A flat patch of protein with charges of both signs around a greasy center is awkward to bind: each charge needs a partner, and the center needs something broad to cover it. The target here, the transcriptional activator HlyU from Spiribacter, offers such a patch, and the binder is a nanobody. All structures and binding effects below are computed, not measured.

Target sequence: MIIRFLRSMMGRNGGGNPPAVVAETTYQGYTITATPSEDPGGWRVRGQISTTADGSAQSTTFVRADVYGSQEVAAEMTLAKARRLIDEQGSGLFQSPH

Starting nanobody: DVQLVESGGGLVQPGGSLRLSCAYSGSGYRVYYLDWYRQAPGKERELVAGINVGSTNYADSTNYADSVKGRFTISRDSAKNTVYLQMNSLKPEDTAVYYCNAIARRGGTWYDYWGQGTQVTVSS

In silico complex, binder last:
């Protein structure tokens, strides 16, 4: 597994822009993109899991309650939580919610 | 929001057993996975066990931290929306606040929710 940490100014709150990509990796054929968001108590775990399997792009967002004091730590935790979500749900990640 | 209520904690002697419960509820959400975490004083919260509760047609998928394998068993009662953690052969190092964490989905986004925790103390 290769983890890429990206420098970004877009992760700062206040402009209405989407949260910046801070890190990304691939895991079992999925792409994980860490976009932690700045909350009043720190950086919230937030990211996207995507794939192009089955000939079409599929993507889902996850947001965790976990908040960390460092954007970089939040990004690392985002990647870890995403890998676990992939292990738990597999292709079910992209099924419509009921 | 999903609401989680842990119960079953208490004081027990080494070698004893406890059964923790986590009841989950929430309108408009479906819970797919439930984890037990624990946090001892001065330590980081750590994963203990997890169970897939979203399956309707298969045996539940479970996982365990190495430190509890063979001693702890996670299970569920789907009729009651409750997950259990059976803790046997308890050791002083199992002393911690135990939290449940539910993985749920709403509007195409995956969220999680935490309970308030229940104290487990293993002491002679």
């Amino acid at each position: 597994m290769i983890i890429r940490f990206l420098r970004s100014m877009m992760g700062r709150n206040g402009g209405g822009n989407p949260p910046a990509v801070v890190a990304e990796t691939t895991y079992q054929g999925y792409t994980i993109t860490a976009t932690p968001s700045e909350d009043p108590g720190g950086w919230r775990v937030r990211g996207q899991i995507s794939t192009t399997a089955d000939g079409s792009a599929q993507s889902t967002t996850f947001v965790r309650a976990d908040v960390y004091g460092s954007q970089e730590v939040a990004a690392e935790m985002t990647l870890a939580k995403a890998r676990r979500l992939i292990d738990e749900q597999g292709s079910g990640l992209f099924q419509s919610p009921h | 929001d999903v609401q989680l209520v842990e119960s079953g904690g208490g004081l027990v002697q080494p070698g004893g057993s406890l059964r923790l419960s986590c009841a989950y509820s929430g309108s408009g959400y479906r819970v797919y996975y439930l984890d037990w975490y624990r946090q001892a004083p001065g330590k980081e919260r750590e994963l203990v066990a997890g169970i897939n509760v979203g399956s309707t047609n298969y045996a539940d998928s479970t996982n365990y931290a190495d430190s509890v394998k063979g001693r702890f068993t996670i299970s569920r009662d789907s009729a009651k929306n409750t997950v259990y953690l059976q803790m046997n052969s308890l050791k002083p190092e199992d002393t911690a606040v135990y939290y449940c964490n539910a993985i749920a989905r709403r509007g195409g986004t995956w969220y999680d929710y935490w309970g308030q925790g229940t104290q487990v103390t293993v002491s002679s």

Both chains are numbered sequentially from their first residue. On the target, a helix presents Arg84 and Glu88, strands present Thr60 to Arg64, and Phe62, Leu85 and Leu93 supply greasy surface. In the starting model, the binder's CDR3 covers that surface with Trp110, while Asp35 in CDR1 forms a salt bridge with target Arg84.

## Round 1: Y33F and Y111W

What happens if Tyr33 in CDR1 becomes phenylalanine while Tyr111 in CDR3 becomes tryptophan?

Prediction: the pair is expected to hurt binding badly, so the starting design remains the best design so far. Tyr33 had rested against target Glu88 and Tyr111 against target Val63. With both replaced, the model finds no reliable placement, and the old contacts don't explain why.

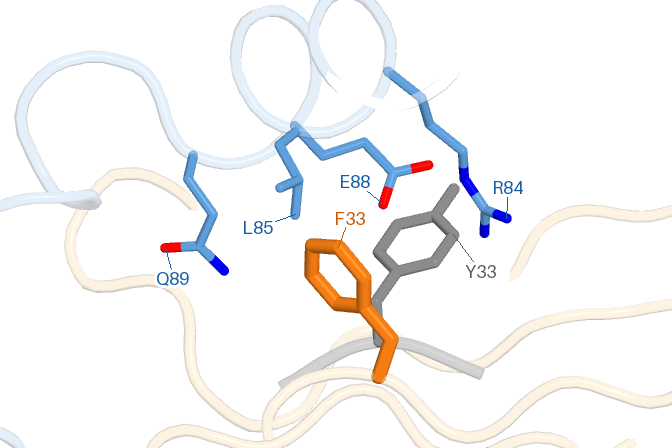
Y33F, with the old side chain in gray, the new one in orange and target residues Arg84, Leu85, Glu88 and Gln89 in blue. Dashes in these pictures mark polar contacts in a single prediction; the text follows the consensus of the predictions, so the two can differ.

## Round 2: N52L and Y111H

Can CDR2 trade polar Asn52 for leucine while Tyr111 becomes histidine?

Prediction: this combination is predicted to weaken binding greatly, and neither replacement is kept. Asn52's side chain had hydrogen-bonded to the backbone of target Glu88; Tyr111 had leaned on target Val63. No dependable pose emerges for the variant. Leucine's side chain cannot hydrogen-bond, which may be part of the problem.

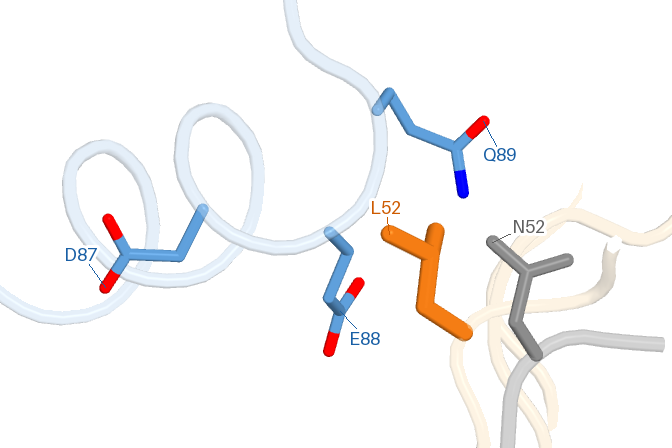
N52L laid onto the earlier design's pose, near target residues Asp87, Glu88 and Gln89.

## Round 3: Y58R and Y111L

What if Tyr58 in CDR2 becomes arginine and Tyr111 becomes leucine?

Prediction: together they are predicted to strengthen binding, and both are carried forward in the new best design so far. Position 58 has no lasting target contact before or after. Leu111 only grazes target Val63, where Tyr111 had rested against it, and binder Asp35 no longer sits close to like-charged target Glu88. These contacts don't account clearly for the gain, nor show which replacement matters more.

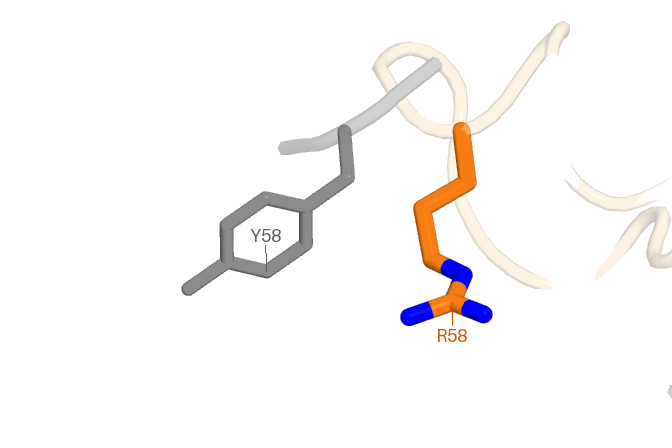
Y58R, with the old binder laid onto the new pose; no target residue is close enough to be drawn.

## Round 4: Y32T and L111F

Does a smaller Thr32 in CDR1 work alongside an aromatic Phe111?

Prediction: binding is expected to suffer severely, so Tyr32 and Leu111 stay. Phe111 does settle against target Val63, but Thr32 merely brushes target Gln89, which Tyr32 had covered. Binder Arg105 also loses its contact with target Pro97. The smaller side chain may simply cover less surface.

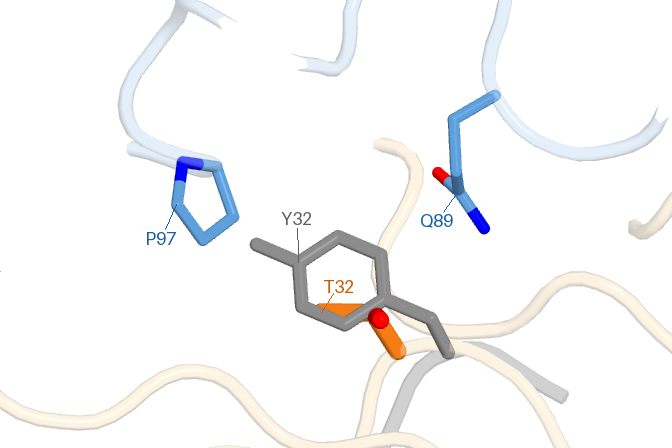
Y32T beside target residues Gln89 and Pro97.

## Round 5: G50L and G107A

Is there room for side chains at Gly50 in CDR2 and Gly107 in CDR3?

Prediction: the two replacements are predicted to weaken binding greatly, and the glycines remain. Gly50 had touched target Arg84 only lightly, and Gly107 had done the same with target Pro97. The modelled variant has no trustworthy position on the target. Added bulk may fit poorly here, though the round cannot say at which glycine.

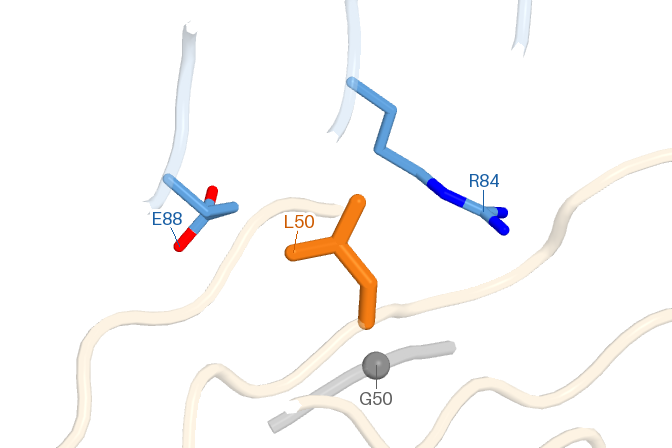
G50L near target residues Arg84 and Glu88.

## Round 6: G107T and G108Q

What if two neighboring CDR3 glycines become threonine and glutamine?

Prediction: a large loss of binding is expected, and the best design so far is unchanged. Gly108's backbone had hydrogen-bonded to target Thr60, while Gly107 skimmed target Pro97. Neither contact can be read with confidence in the variant. The larger side chains may disturb the loop.

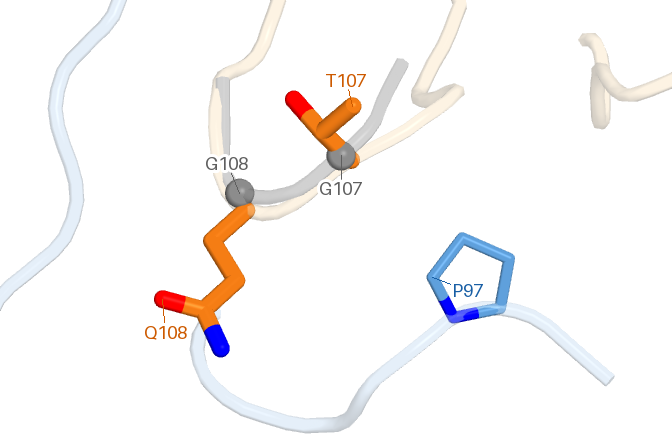
G108Q and G107T, with target residue Pro97.

## Round 7: Y33R and T109I

Could a positive Arg33 in CDR1 suit this site, with Thr109 in CDR3 becoming isoleucine?

Prediction: the pair is predicted to strengthen binding, and both replacements join the best design so far. Tyr33 had rested against target Arg84 and Glu88. Arg33 instead forms a salt bridge with Glu88, though it also lies near like-charged Arg84. Position 109 touches target Thr61 before and after. The new charge pairing plausibly helps, but the replacements came together, so the credit stays shared.

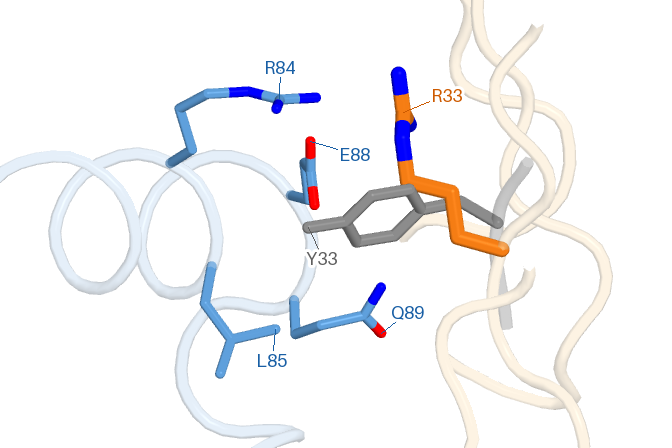
Y33R near target residues Arg84, Leu85, Glu88 and Gln89.

## Round 8: N101L and L111N

What if CDR3 gains a greasy Leu101 and a polar Asn111?

Prediction: this exchange is expected to hurt binding badly, so neither replacement is kept. Asn101 had no lasting target contact in the best design so far, and Leu111 only grazed target Val63. The variant yields no pose worth trusting, and such slight earlier contacts do not explain so large a loss.

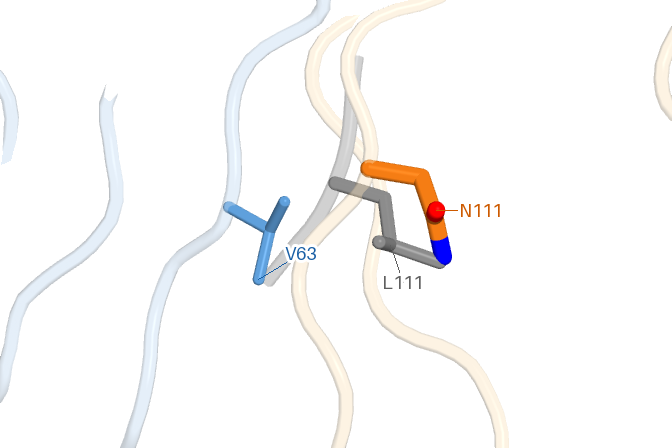
L111N laid onto the earlier design's pose, near target residue Val63.

## Round 9: Y32L and I103F

Would a greasy Leu32 in CDR1 and a larger Phe103 in CDR3 cover more of the target?

Prediction: they are predicted to weaken binding greatly, and both are dropped. Yet the contacts grow: Leu32 rests on target Gln89, Phe103 on target Arg64 and Leu85, and binder Leu111 on target Val63. The contacts don't explain the loss.

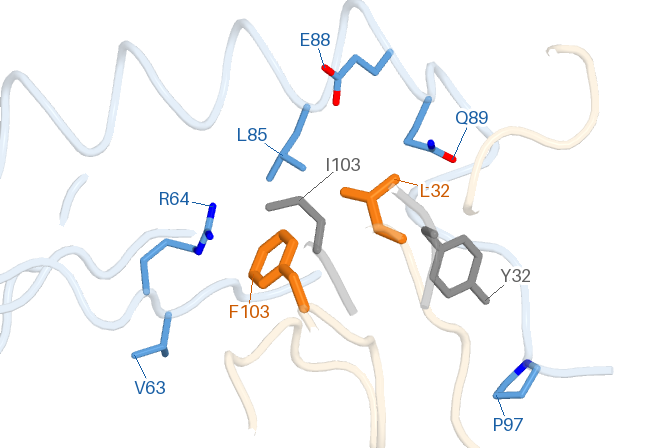
I103F and Y32L, with target residues Val63, Arg64, Leu85, Glu88, Gln89 and Pro97.

## Round 10: R30S and D112W

Can Arg30 in CDR1 become serine while acidic Asp112 in CDR3 becomes tryptophan?

Prediction: binding is expected to drop sharply, and the best design so far keeps its Arg30 and Asp112. Arg30 had only skimmed target Pro97. Asp112 had lain against target Arg64, with its side chain hydrogen-bonded to the backbone of Ala65, despite nearby like-charged Asp66. The variant's placement is unreliable. Losing a negative charge beside Arg64 may contribute.

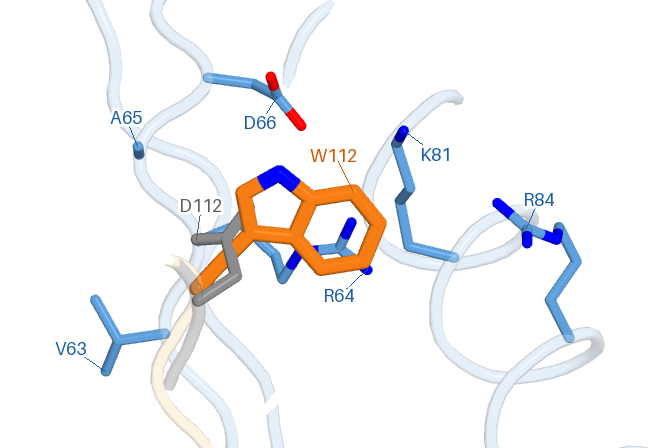
D112W laid onto the earlier design's pose, near target residues Val63, Arg64, Ala65, Asp66, Lys81 and Arg84.

## Round 11: R30Y and G108D

What do an aromatic Tyr30 and an acidic Asp108 do?

Prediction: the pair is predicted to weaken binding plainly, so neither is carried forward. Tyr30 rests against target Pro97, and Asp108 keeps the backbone hydrogen bond to target Thr60. Binder Thr56 even gains hydrogen bonds to Gln89, and Arg58 touches Glu88. Nothing in these contacts explains the decline.

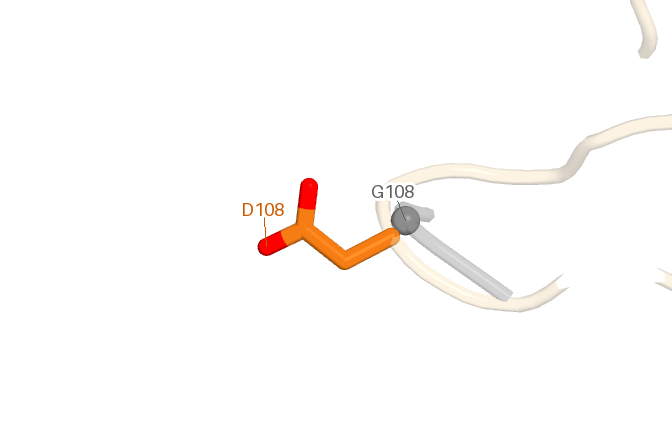
G108D, where no target residue is close enough to be drawn.

## Round 12: R33Y and G54V

What if position 33 returns to tyrosine while Gly54 in CDR2 becomes valine?

Prediction: binding is expected to weaken plainly, and Arg33 and Gly54 stay. Tyr33 touches target Arg84 and Glu88 and hydrogen-bonds to Arg84, but the salt bridge to Glu88 is gone. So are Tyr37's hydrogen bond to Arg84 and Asn52's to Gln89. Position 54 has no lasting contact either way. Losing the charge pairing is a reasonable suspect, though G54V is not excluded.

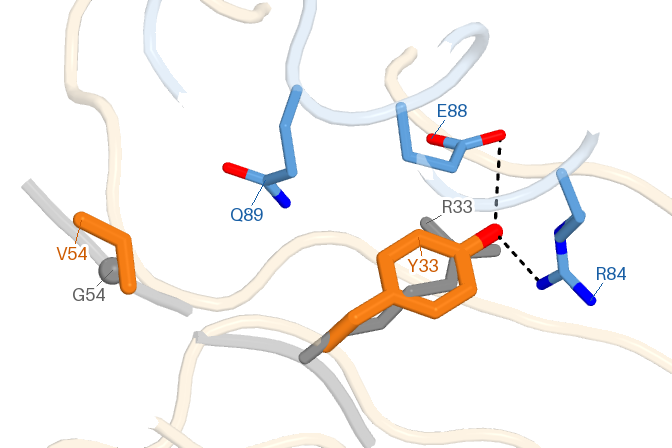
R33Y and G54V, with target residues Arg84, Glu88 and Gln89.

## Round 13: R33L and W110Y

Can leucine stand in for Arg33, and tyrosine for Trp110 in CDR3?

Prediction: the double replacement is predicted to weaken binding greatly, so both originals stay. Leu33 rests on target Lys81, Arg84 and Leu85, without the salt bridge to Glu88. Tyr110 retains much of the greasy contact and its backbone bonds to Thr61 and Val63, but loses Gln89 and the side-chain hydrogen bond to the backbone of Leu93. The whole pose shifts. Tyrosine's smaller ring system may cover the patch less fully.

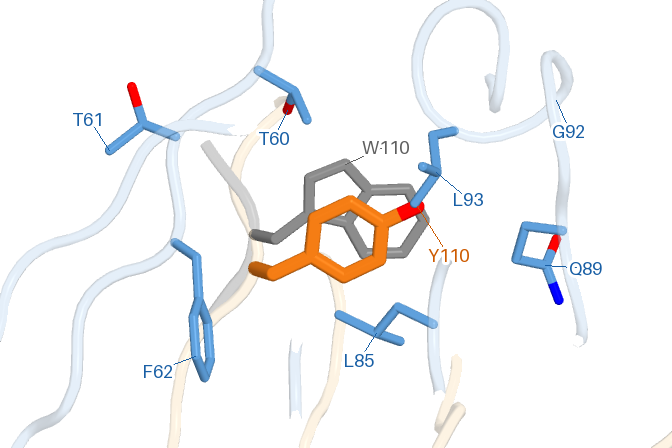
W110Y among target residues Thr60, Thr61, Phe62, Leu85, Gln89, Gly92 and Leu93.

## Round 14: R33S and I103S

Would small, polar serines serve at positions 33 and 103?

Prediction: they are expected to hurt binding badly, and the best design so far is retained. Arg33 had bridged to target Glu88, while Ile103 lightly touched target Arg64 and Leu85. No convincing pose replaces that arrangement. Serine carries no charge to pair with Glu88, which may matter.

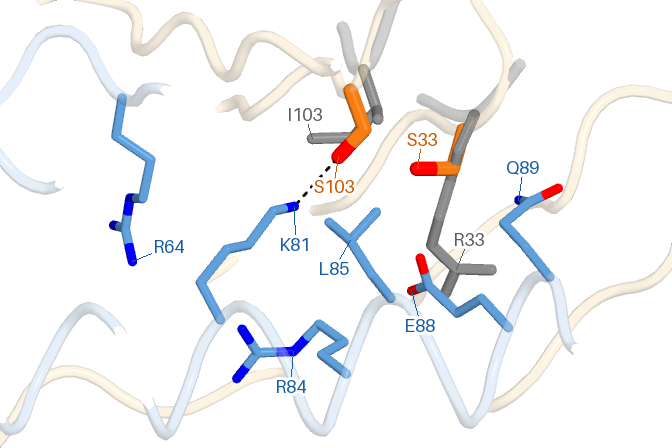
R33S and I103S near target residues Arg64, Lys81, Arg84, Leu85, Glu88 and Gln89.

## Round 15: I103R and D112E

What if Ile103 becomes arginine and Asp112 becomes the longer acid, glutamate?

Prediction: a large weakening is predicted, and neither replacement is adopted. Ile103 had brushed target Arg64 and Leu85; Asp112 had contacted Arg64 and the backbone of Ala65. The variant cannot be placed confidently. A positive Arg103 near Arg64 may be unwelcome, but D112E could also be responsible.

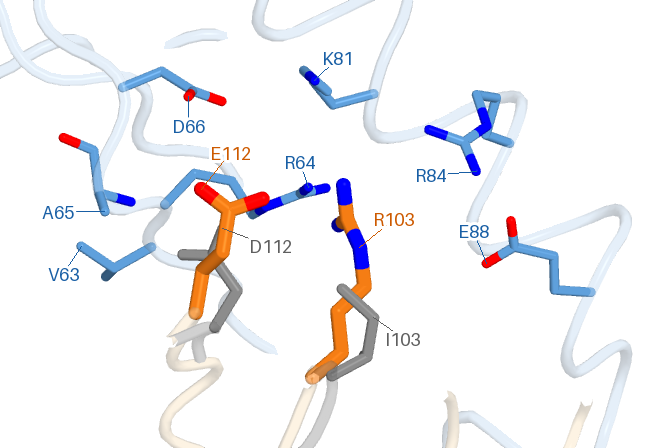
D112E and I103R laid onto the earlier design's pose, near target residues Val63, Arg64, Ala65, Asp66, Lys81, Arg84 and Glu88.

## Round 16: R33N and D35E

Can CDR1 use a neutral Asn33 beside a longer acid, Glu35?

Prediction: this pair is expected to hurt binding severely, so Arg33 and Asp35 stay. They had formed salt bridges with target Glu88 and Arg84, respectively. The variant has no dependable pose. Asparagine's missing charge may contribute, but the effect of glutamate is not isolated.

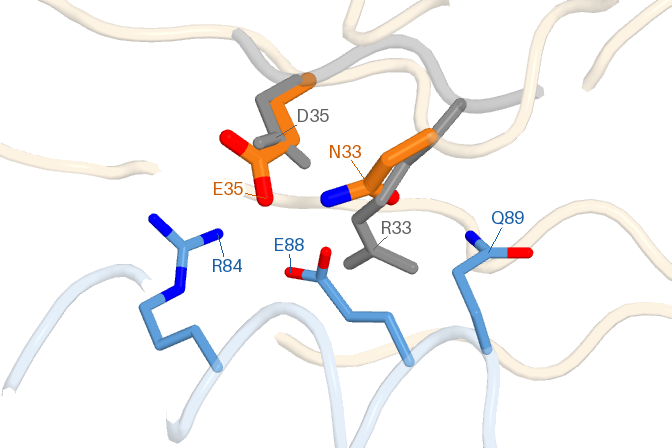
R33N and D35E laid onto the earlier design's pose, near target residues Arg84, Glu88 and Gln89.

## The final design and its lessons

The overall best design carries Y33R, Y58R, T109I and Y111L, and is predicted to bind far more strongly than the start.

Final nanobody: DVQLVESGGGLVQPGGSLRLSCAYSGSGYRVYRLDWYRQAPGKERELVAGINVGSTNRADSTNYADSVKGRFTISRDSAKNTVYLQMNSLKPEDTAVYYCNAIARRGGIWLDYWGQGTQVTVSS

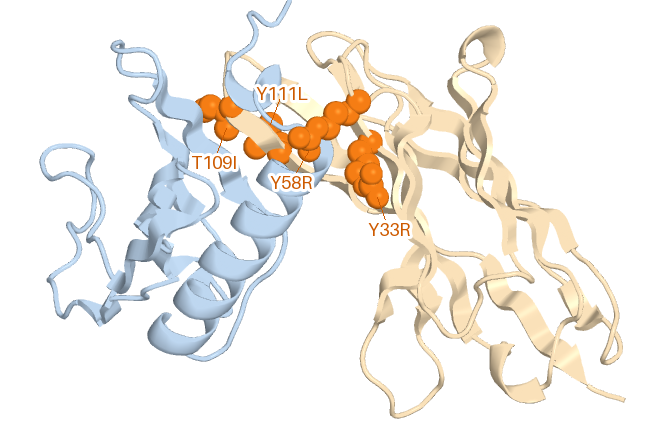
The whole final complex, with the target in pale blue, the binder in pale orange and the side chains that differ from the start as orange spheres.

The predictions favor matching charges along the target helix: a positive side chain at binder position 33 for Glu88, and Asp35 for Arg84. Every uncharged residue tried in place of Arg33 fares worse, though always with a second replacement. Asn52 offers a polar side chain to the backbone of Glu88. In the final model, Arg58 also hydrogen-bonds to the backbone of Asp87.

In CDR3, the predictions favor broad, aromatic Trp110 over the greasy center, and a short acid at 112 beside Arg64. Leucine is the only replacement at 111 to appear in an improved design; aromatic and polar alternatives all come with losses, but never alone. Isoleucine at 109 is compatible with the best design, its own contribution unknown.

What the predictions advise against is adding side chains at glycines 50, 107 and 108, or giving up charged partners for neutral ones. They also caution against counting contacts alone: several variants touch more of the target and are still expected to bind less well.